# A minibinder against a halobacterial UspA domain

The target is a UspA domain-containing protein from Halobacteria.

Target sequence: MPRALVAIEDTDRDRDVLQRARTFAIGADIDLVVVALATPDEYEEVERTLDEIGRAEHTSYDEDAILEGLFGDVDDLAHEVLGDAVDYELRPVVADTSNQATSIVDIAQNTDCDHVFLAGVRRSPTKKAIFGDRAQQVILEFEGYVTVSMGR

Starting binder: SNYNLDGLSKEEARRVIKKLWRKILQNIIAIKKLIDEGEERLEEEIKENGDSDRAQALKAYLELLRENLEQAIEDFRDVIDLWYEYQ

Here is the predicted structure of the unmutated complex.
């Protein structure tokens, strides 16, 4: 049975796209794959901060602590919005902004998704693009349906 | 990243715009099929169970799909406008 993928990077902005993916999944009677995105720079910032705290406390933090710092809020949001209504799988991804679309397409294919939900910014025609770079790449490369949810 | 129009020749940009146009058209066709199927499911649910929780879920789903269809049609017009800028 096909699934749908929803990509989340910012819990304040991406609640709406997650709620739209939930509405779709309930109506279509399917499960979700939630892809949580962060960059290597964000990973390094959390790692550096935990190293500083660890020195002060005479302890060390492992990668599980870094991943909790990066993705814990997305994990909490997914549980809040989906946990009672929709079965889902959370996939954390650390990738440069330029590689995130490829990761989304690969995960969607490997998890049998036929639909992808993205948060994005639609560009005005005067900027010579319709979608942001990540959304446009997913639309062009994914063999399935893509919904891009925009803020106003 | 190979799809950023600012970094492409005019001819390369036109090819990307045509591909985007086809993908948006395919998405419009797919959304319309989902709406047709969802309307049939909603009719069947109402006949059997009335305005059940499932019927309310299907109504929300159909509203989302109709909103997505309206946006996809707007995107389709925008791609056509973009194509003419690259002639």
């Amino acid at each position: 049975m096909p699934r749908a993928l929803v990509a989340i990077e910012d819990t304040d902005r991406d609640r709406d796209v997650l709620q739209r993916a939930r509405t779709f999944a309930i109506g279509a009677d399917i499960d979700l794959v939630v892809v949580a995105l962060a960059t290597p720079d964000e990973y390094e910032e959390v790692e550096r901060t935990l190293d500083e705290i660890g020195r002060a406390e005479h302890t060390s933090y492992d990668e599980d602590a870094i991943l909790e710092g990066l993705f814990g809020d997305v994990d909490d949001l997914a549980h809040e919005v989906l946990g009672d209504a929709v079965d889902y799988e959370l996939r954390p991804v650390v990738a440069d902004t330029s590689n995130q679309a490829t990761s989304i397409v690969d995960i969607a294919q490997n998890t049998d998704c036929d639909h992808v939900f993205l948060a994005g910014v639609r560009r005005s025609p005067t900027k010579k693009a319709i979608f942001g770079d990540r959304a446009q790449q997913v639309i062009l490369e994914f063999e399935g349906y893509v919904t891009v949810s925009m803020g106003r | 990243s190979n799809y950023n129009l600012d970094g492409l020749s005019k001819e390369e940009a036109r090819r990307v715009i045509k591909k985007l146009w086809r993908k948006i058209l395919q998405n419009i066709i797919a959304i319309k099929k989902l709406i047709d199927e969802g309307e049939e499911r909603l009719e069947e649910e109402i006949k059997e169970n009335g305005d059940s929780d499932r019927a309310q879920a299907l109504k929300a789903y159909l509203e989302l799909l109709r909103e997505n269809l309206e946006q996809a049609i707007e995107d389709f017009r925008d791609v056509i406008d973009l194509w003419y800028e690259y002639q």

All structures and binding outcomes described here come from computation, and none has been measured.

## The second helix and the strand at target Tyr145

The first mutant changes Asp78 to Ser in the binder's second helix, where the aspartate rests against target Ile130. Predicted affinity is about the same, so the starting design remains the running best. Serine keeps the contact and binder Leu20 also reaches Ile130, suggesting that the acid contributes little.

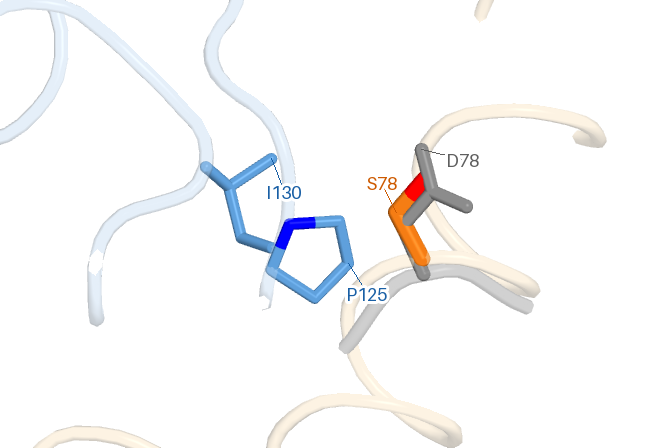
Binder Asp78 to Ser beside target Pro125 and Ile130, with the old side chain gray, the new one orange and target residues blue. Here and below, any dashes link polar atoms that lie close in one sampled model; the text goes by what most predictions agree on, which may be fewer bonds.

The next mutant combines Asp6 to Glu, Ala30 to Val and Asp75 to Asn. Asp6 grazes target Lys128, Ala30 has no steady partner, and Asp75 pairs with target Arg122 while lying against Phe131. Computed binding holds level, and nothing is kept. Val30 meets target Tyr145, while Asn75 retains Phe131 but loses the salt bridge. These effects may be small or may cancel.

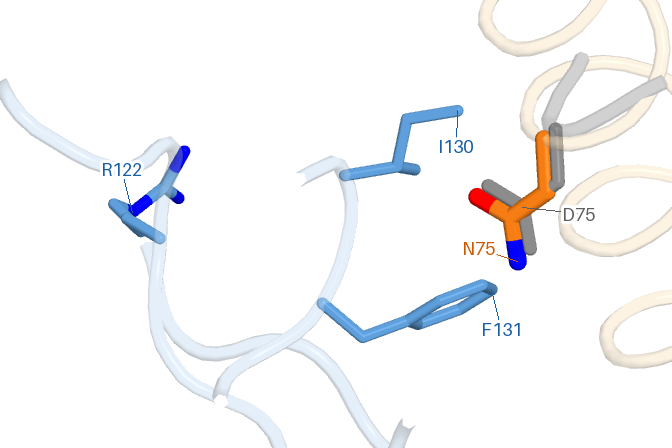
Binder Asp75 to Asn with target Arg122, Ile130 and Phe131.

Ala30 to Val is then joined by Ile31 to Asn and Arg77 to Asn, all at positions without steady target contact. This mutant is predicted to bind better and becomes the running best. Asn31 lies against target Tyr145 and hydrogen-bonds to it, Val30 brushes it, and Asn77 touches nothing. Engaging the tyrosine plausibly helps, though no mutation can be credited alone.

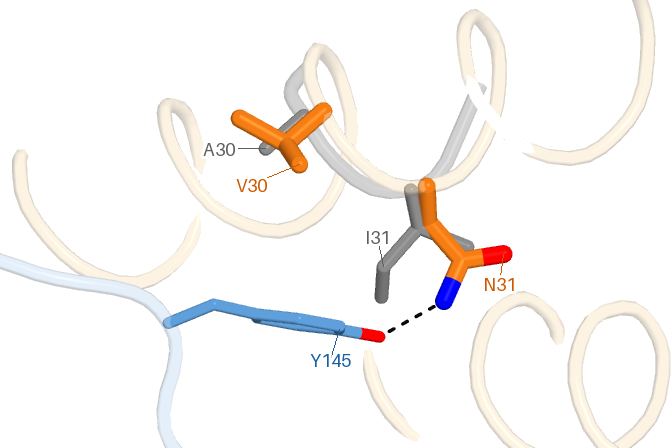
Binder Ile31 to Asn and Ala30 to Val with target Tyr145.

## The binder's opening loop and first helix

Tyr3 to Met comes with Val16 to Trp and Glu67 to Trp. Tyr3, in the opening loop, covers target Gln137, Leu140 and Glu141 and hydrogen-bonds to Gln136 and Glu141. Val16 skims target Leu140, and Glu67 pairs with target Arg20. Predicted affinity falls sharply. Met3 only grazes target Asp133 and Gln136, while Trp16 settles on Gln136 and Leu140 and Trp67 on Arg20. The added bulk apparently cannot replace the tyrosine's fit.

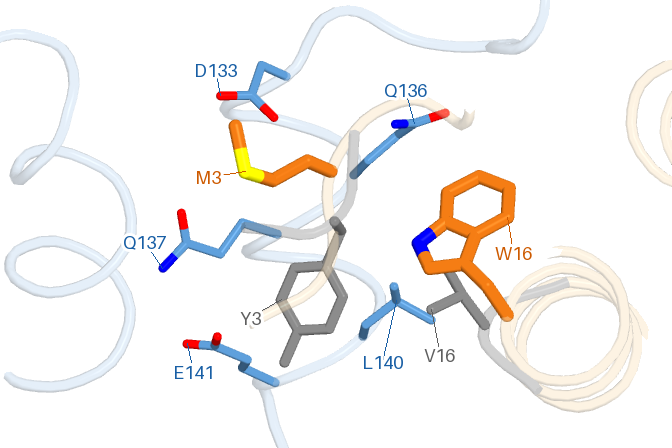
Binder Tyr3 to Met and Val16 to Trp with target Asp133, Gln136, Gln137, Leu140 and Glu141.

Leu20 to Tyr alters a first-helix residue nestled among target Phe131, Ile139 and Leu140. Computed binding goes down. The binder adopts a different pose in which Tyr20 has no steady partner, probably because this hydrophobic patch cannot accommodate a large ring with a polar tip.

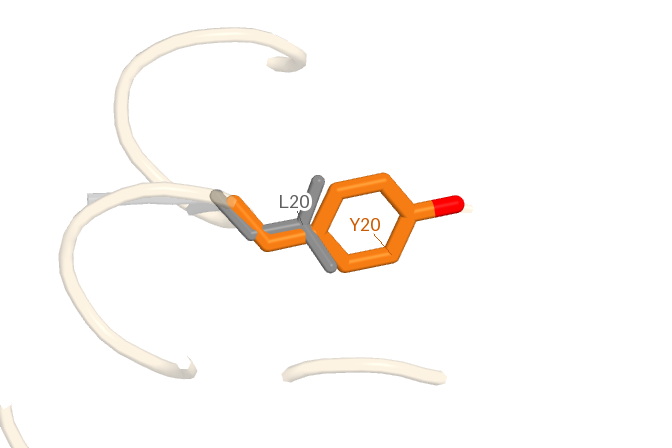
Binder Leu20 to Tyr, with the old binder laid onto the new pose and no target residue close enough to draw.

Another mutant carries Tyr3 to Phe, Arg54 to Lys and Gln71 to Glu. Tyr3 holds the target helix around Leu140, Arg54 hydrogen-bonds to the backbone of target Ile26 and Gly27, and Gln71 leans on target Arg122. It is predicted to bind worse. Phe3 keeps most of the packing but has no hydroxyl for Glu141, Lys54 loses contact, and Glu71 only grazes target Val148. Even conservative swaps remove hydrogen bonds, which may be the cost here.

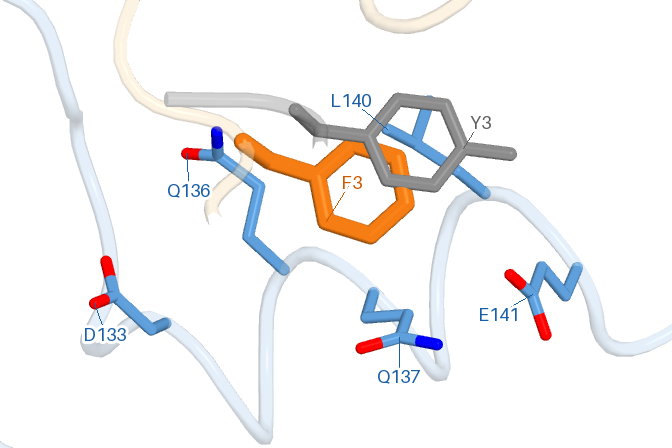
Binder Tyr3 to Phe with target Asp133, Gln136, Gln137, Leu140 and Glu141.

Lys19 to Gln, Asn27 to His and Glu67 to Arg follow. Lys19 and Asn27 hydrogen-bond to the backbone of target Leu140 and Val146 respectively, Asn27 also touches Tyr145, and Glu67 pairs with target Arg20. By the model, this mutant is less likely to bind. The pose changes, leaving His27 and Arg67 without partners and Gln19 bonded to target Asp76. Several polar changes together may have unsettled the original arrangement.

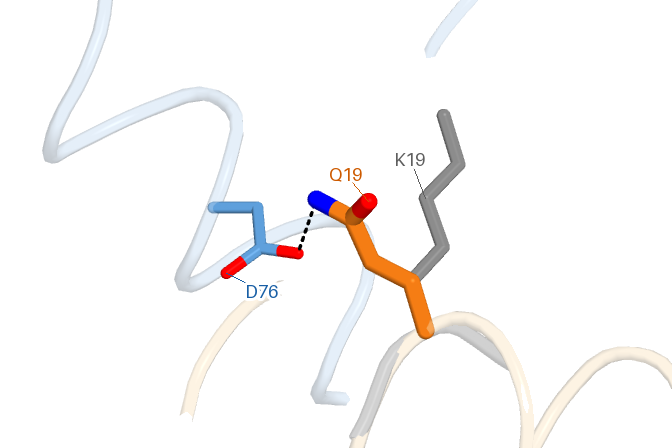
Binder Lys19 to Gln with target Asp76, the old binder laid onto the new pose.

Leu20 to Met, Leu58 to Val and Leu82 to Val replace leucines that respectively fill the target's Phe131 patch, graze its Gly27, and rest on its Lys128 and Ile130. Predicted affinity decreases greatly. Met20 keeps the patch and adds target Gln136, but Val58 loses contact and Val82 only skims Lys128. The contacts hardly explain so large a loss; valine's weaker preference for helices may contribute.

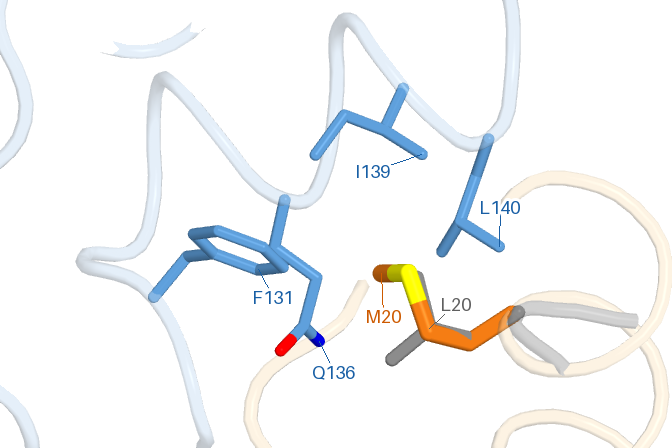
Binder Leu20 to Met with target Phe131, Gln136, Ile139 and Leu140.

Gly7 to Lys changes a loop residue with no steady target contact. Computed binding goes up, making this the running best. Lys7 has no partner either, although binder Val30 now sits more firmly on target Tyr145. The contacts offer no clear explanation.

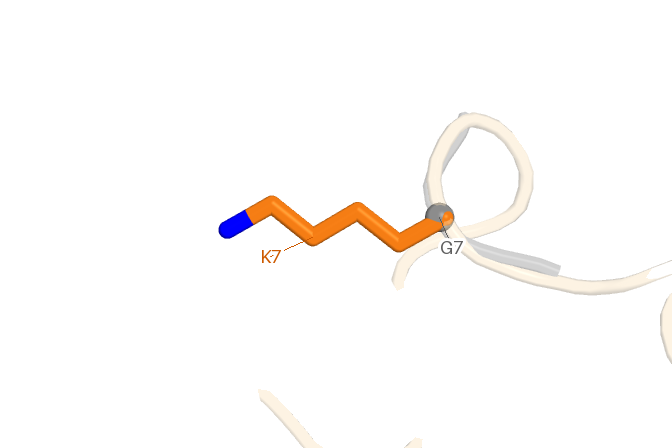
Binder Gly7 to Lys, with no target residue close enough to draw.

Arg22 to Glu reverses a first-helix charge that also lacks a target partner. Predicted affinity rises sharply, and the mutation is carried forward. Glu22 stays out of contact, while its neighbor Lys23 gains packing against target Leu140. That seems too little to explain the gain, so an indirect effect on this lysine- and arginine-rich helix is possible.

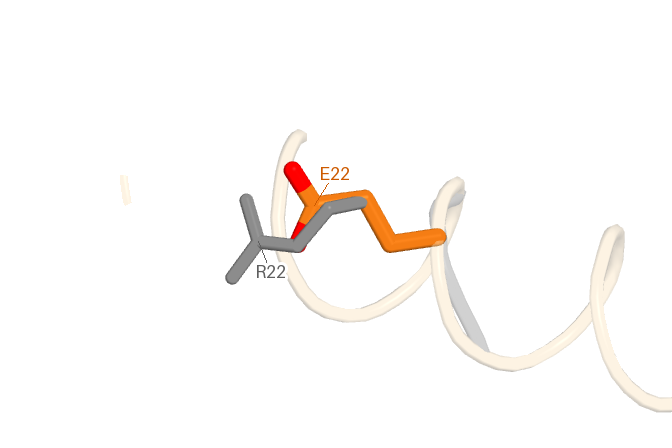
Binder Arg22 to Glu, with no target residue close enough to draw.

## Around target Ile130, Phe131 and Leu140

Leu82 to Val, now alone, shortens the side chain lying on target Lys128 and Ile130. Predicted affinity is essentially unchanged, and leucine stays. Val82 retains Ile130, which seems sufficient. The earlier loss therefore more likely involved Leu20 to Met or Leu58 to Val, though the background has since changed.

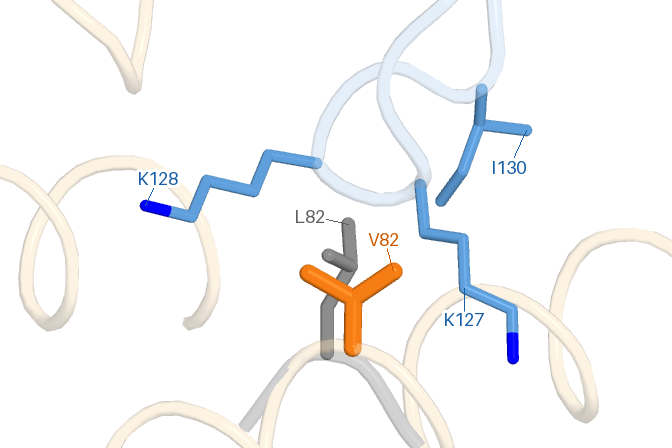
Binder Leu82 to Val with target Lys127, Lys128 and Ile130.

Asp75 to Asn is also tried alone, at a point when the aspartate touches only target Phe131. The mutant is predicted to bind about as well and is not kept. Asn75 makes the same contact, so the charge appears dispensable.

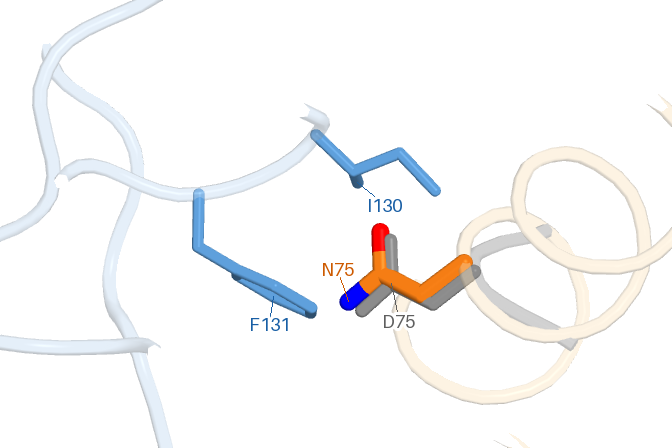
Binder Asp75 to Asn with target Ile130 and Phe131.

Tyr3 to Gln, Ile24 to Lys and Tyr61 to Val alter residues seated respectively on the target's Leu140 helix, its Phe131, and its Phe24, Gly27 and Ala28. The model finds this mutant far less likely to bind. No reliable pose emerges, so new contacts cannot be read. Removing aromatic rings and placing a charge beside a phenylalanine probably weakens several regions at once.

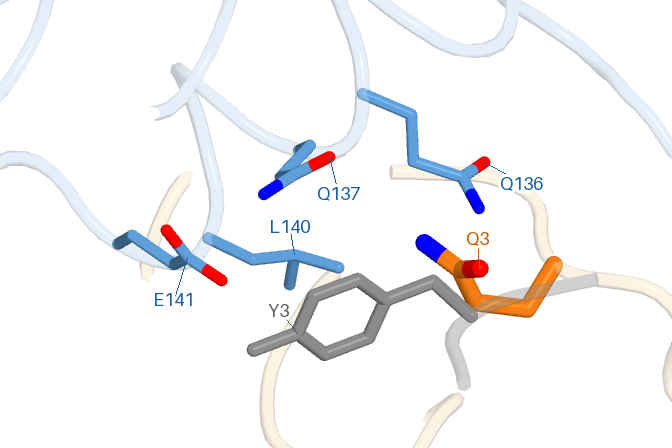
Binder Tyr3 to Gln, laid onto the earlier pose, with target Gln136, Gln137, Leu140 and Glu141.

Val16 to Trp returns with Leu20 to Asn and Asn31 to Phe. Val16 skims target Leu140, Leu20 fills the hydrophobic patch, and Asn31 bonds to target Tyr145. Computed binding goes down steeply. Trp16 reaches target Gln136 and Leu140, Asn20 keeps only Leu140, and Phe31 shifts to target His115. Binder Tyr3 also loses its bond to Gln136. A poorly filled patch and crowding by tryptophan are both plausible causes.

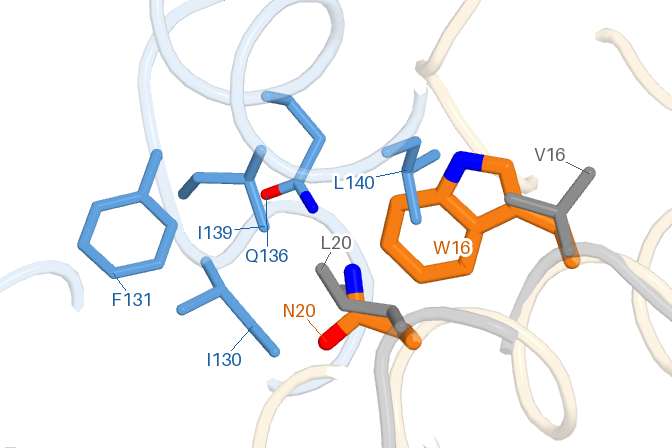
Binder Leu20 to Asn and Val16 to Trp with target Ile130, Phe131, Gln136, Ile139 and Leu140.

Asp6 to Glu, Asp75 to Asn and Leu82 to Val are combined next. Asp6 now pairs with target Lys128, Asp75 touches Phe131, and Leu82 lies on Lys128 and Ile130. Predicted affinity holds steady, as does the running best. Glu6 merely rests on Lys128, Asn75 keeps Phe131, Val82 meets Lys127 and Ile130, and binder Asp78 pairs with target Arg123. This edge seems to accept interchangeable contacts.

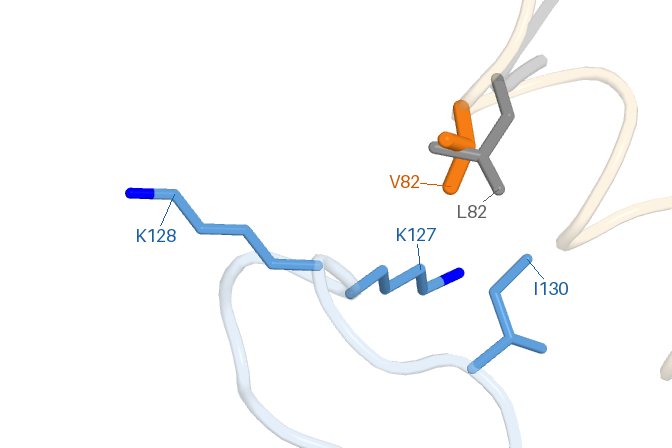
Binder Leu82 to Val with target Lys127, Lys128 and Ile130.

## Target Phe24, Tyr145 and the surrounding rim

Leu34 to Lys replaces a first-helix residue touching target Phe24 and Tyr145. Computed binding barely moves, and leucine is retained. Lys34 makes no steady contact, suggesting that this packing is peripheral.

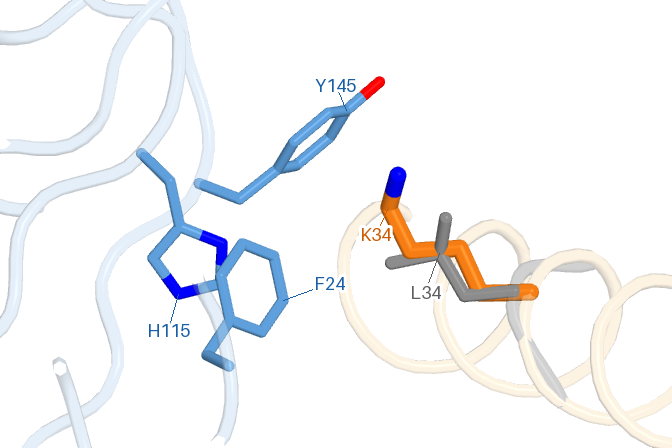
Binder Leu34 to Lys with target Phe24, His115 and Tyr145.

Tyr3 to Leu accompanies Asn27 to Gly and Asn68 to Trp. Tyr3 spans target Gln136 to Glu141, Asn27 engages Tyr145 and Val146, and Asn68 brushes Tyr145 and Thr147. Predicted affinity decreases. Trp68 reaches target Phe24, Phe117 and Thr147, but Leu3 loses Glu141 and Gly27 only skims Tyr145. The missing tyrosine or a flexible glycine within the helix may outweigh the new packing.

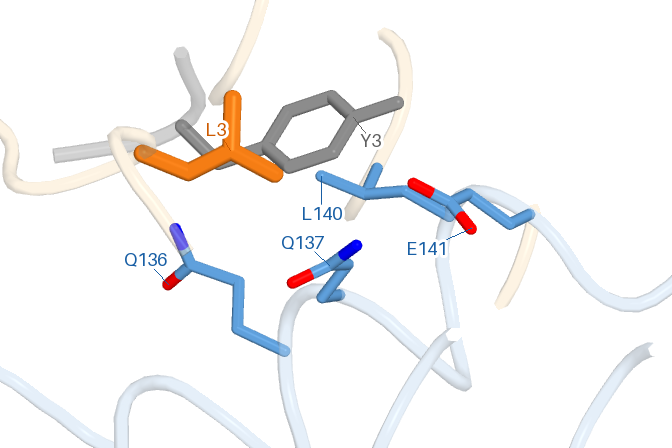
Binder Tyr3 to Leu with target Gln136, Gln137, Leu140 and Glu141.

Glu67 to Leu changes the residue paired with target Arg20. The mutant is about as likely to bind, by the model, and is set aside. Leu67 has no steady partner, so losing this salt bridge probably does not by itself explain the earlier declines involving position 67.

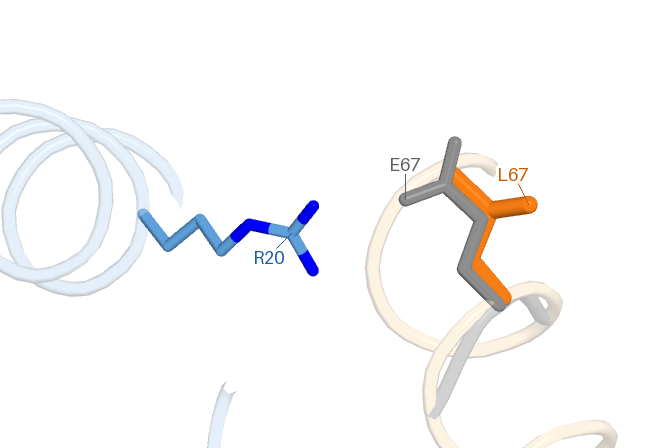
Binder Glu67 to Leu with target Arg20.

Asp6 to Glu, Asn27 to Val and Asp78 to Met replace residues that respectively pair with target Lys128, engage Tyr145 and Val146, and touch Ile130. This mutant is predicted to bind better and becomes the running best. Glu6 only grazes target Lys127, Val27 keeps Tyr145 without the bond to Val146, and Met78 spans Arg123 and Ile130. Binder Lys23 gains a bond to the backbone of target Gly144. Added nonpolar packing may help, although the mutations' shares cannot be separated.

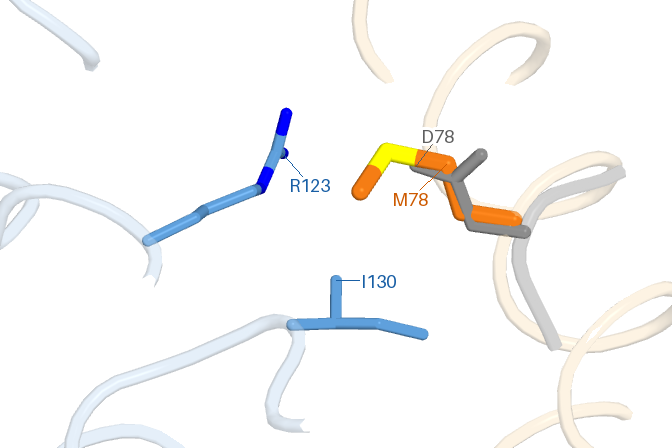
Binder Asp78 to Met with target Arg123 and Ile130.

## What the target wants from a binder

The overall best design carries Asp6 to Glu, Gly7 to Lys, Arg22 to Glu, Asn27 to Val, Ala30 to Val, Ile31 to Asn, Arg77 to Asn and Asp78 to Met. It is predicted to bind far better than the start, with a confidently modelled interface.

Final binder: SNYNLEKLSKEEARRVIKKLWEKILQVIIVNKKLIDEGEERLEEEIKENGDSDRAQALKAYLELLRENLEQAIEDFNMVIDLWYEYQ

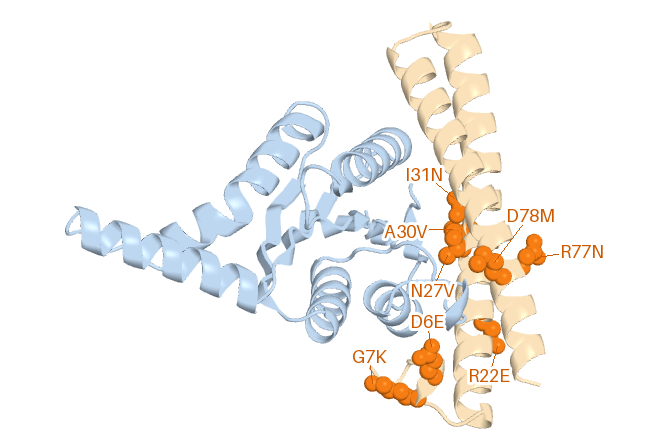
The final complex, with the target pale blue, the binder pale orange and side chains that differ from the start as orange spheres.

The predictions favor leucine at binder position 20, against target Phe131, Ile139 and Leu140, and tyrosine at position 3, where a ring can pack while its hydroxyl reaches Glu141. Every mutant replacing either has lower predicted affinity, though only Leu20 to Tyr is tested alone.

Nonpolar packing carries much of the remaining interface. Binder Ile24 meets target Phe131; binder Tyr61, Leu64 and Leu65 cover target Phe24; binder Val27 and Val30 meet target Tyr145; and binder Met78, Val79 and Leu82 surround target Ile130. Long basic side chains at binder positions 19, 23, 41 and 54 hydrogen-bond to the target's backbone. Away from the interface, the predictions favor Lys7 and especially Glu22.

Binder positions 34, 67, 75 and 82 tolerate the single changes tried, and salt bridges at the rim appear optional. The predictions argue against bulky or polar residues at position 20, against giving up Tyr3 and, less certainly, against tryptophan at position 16.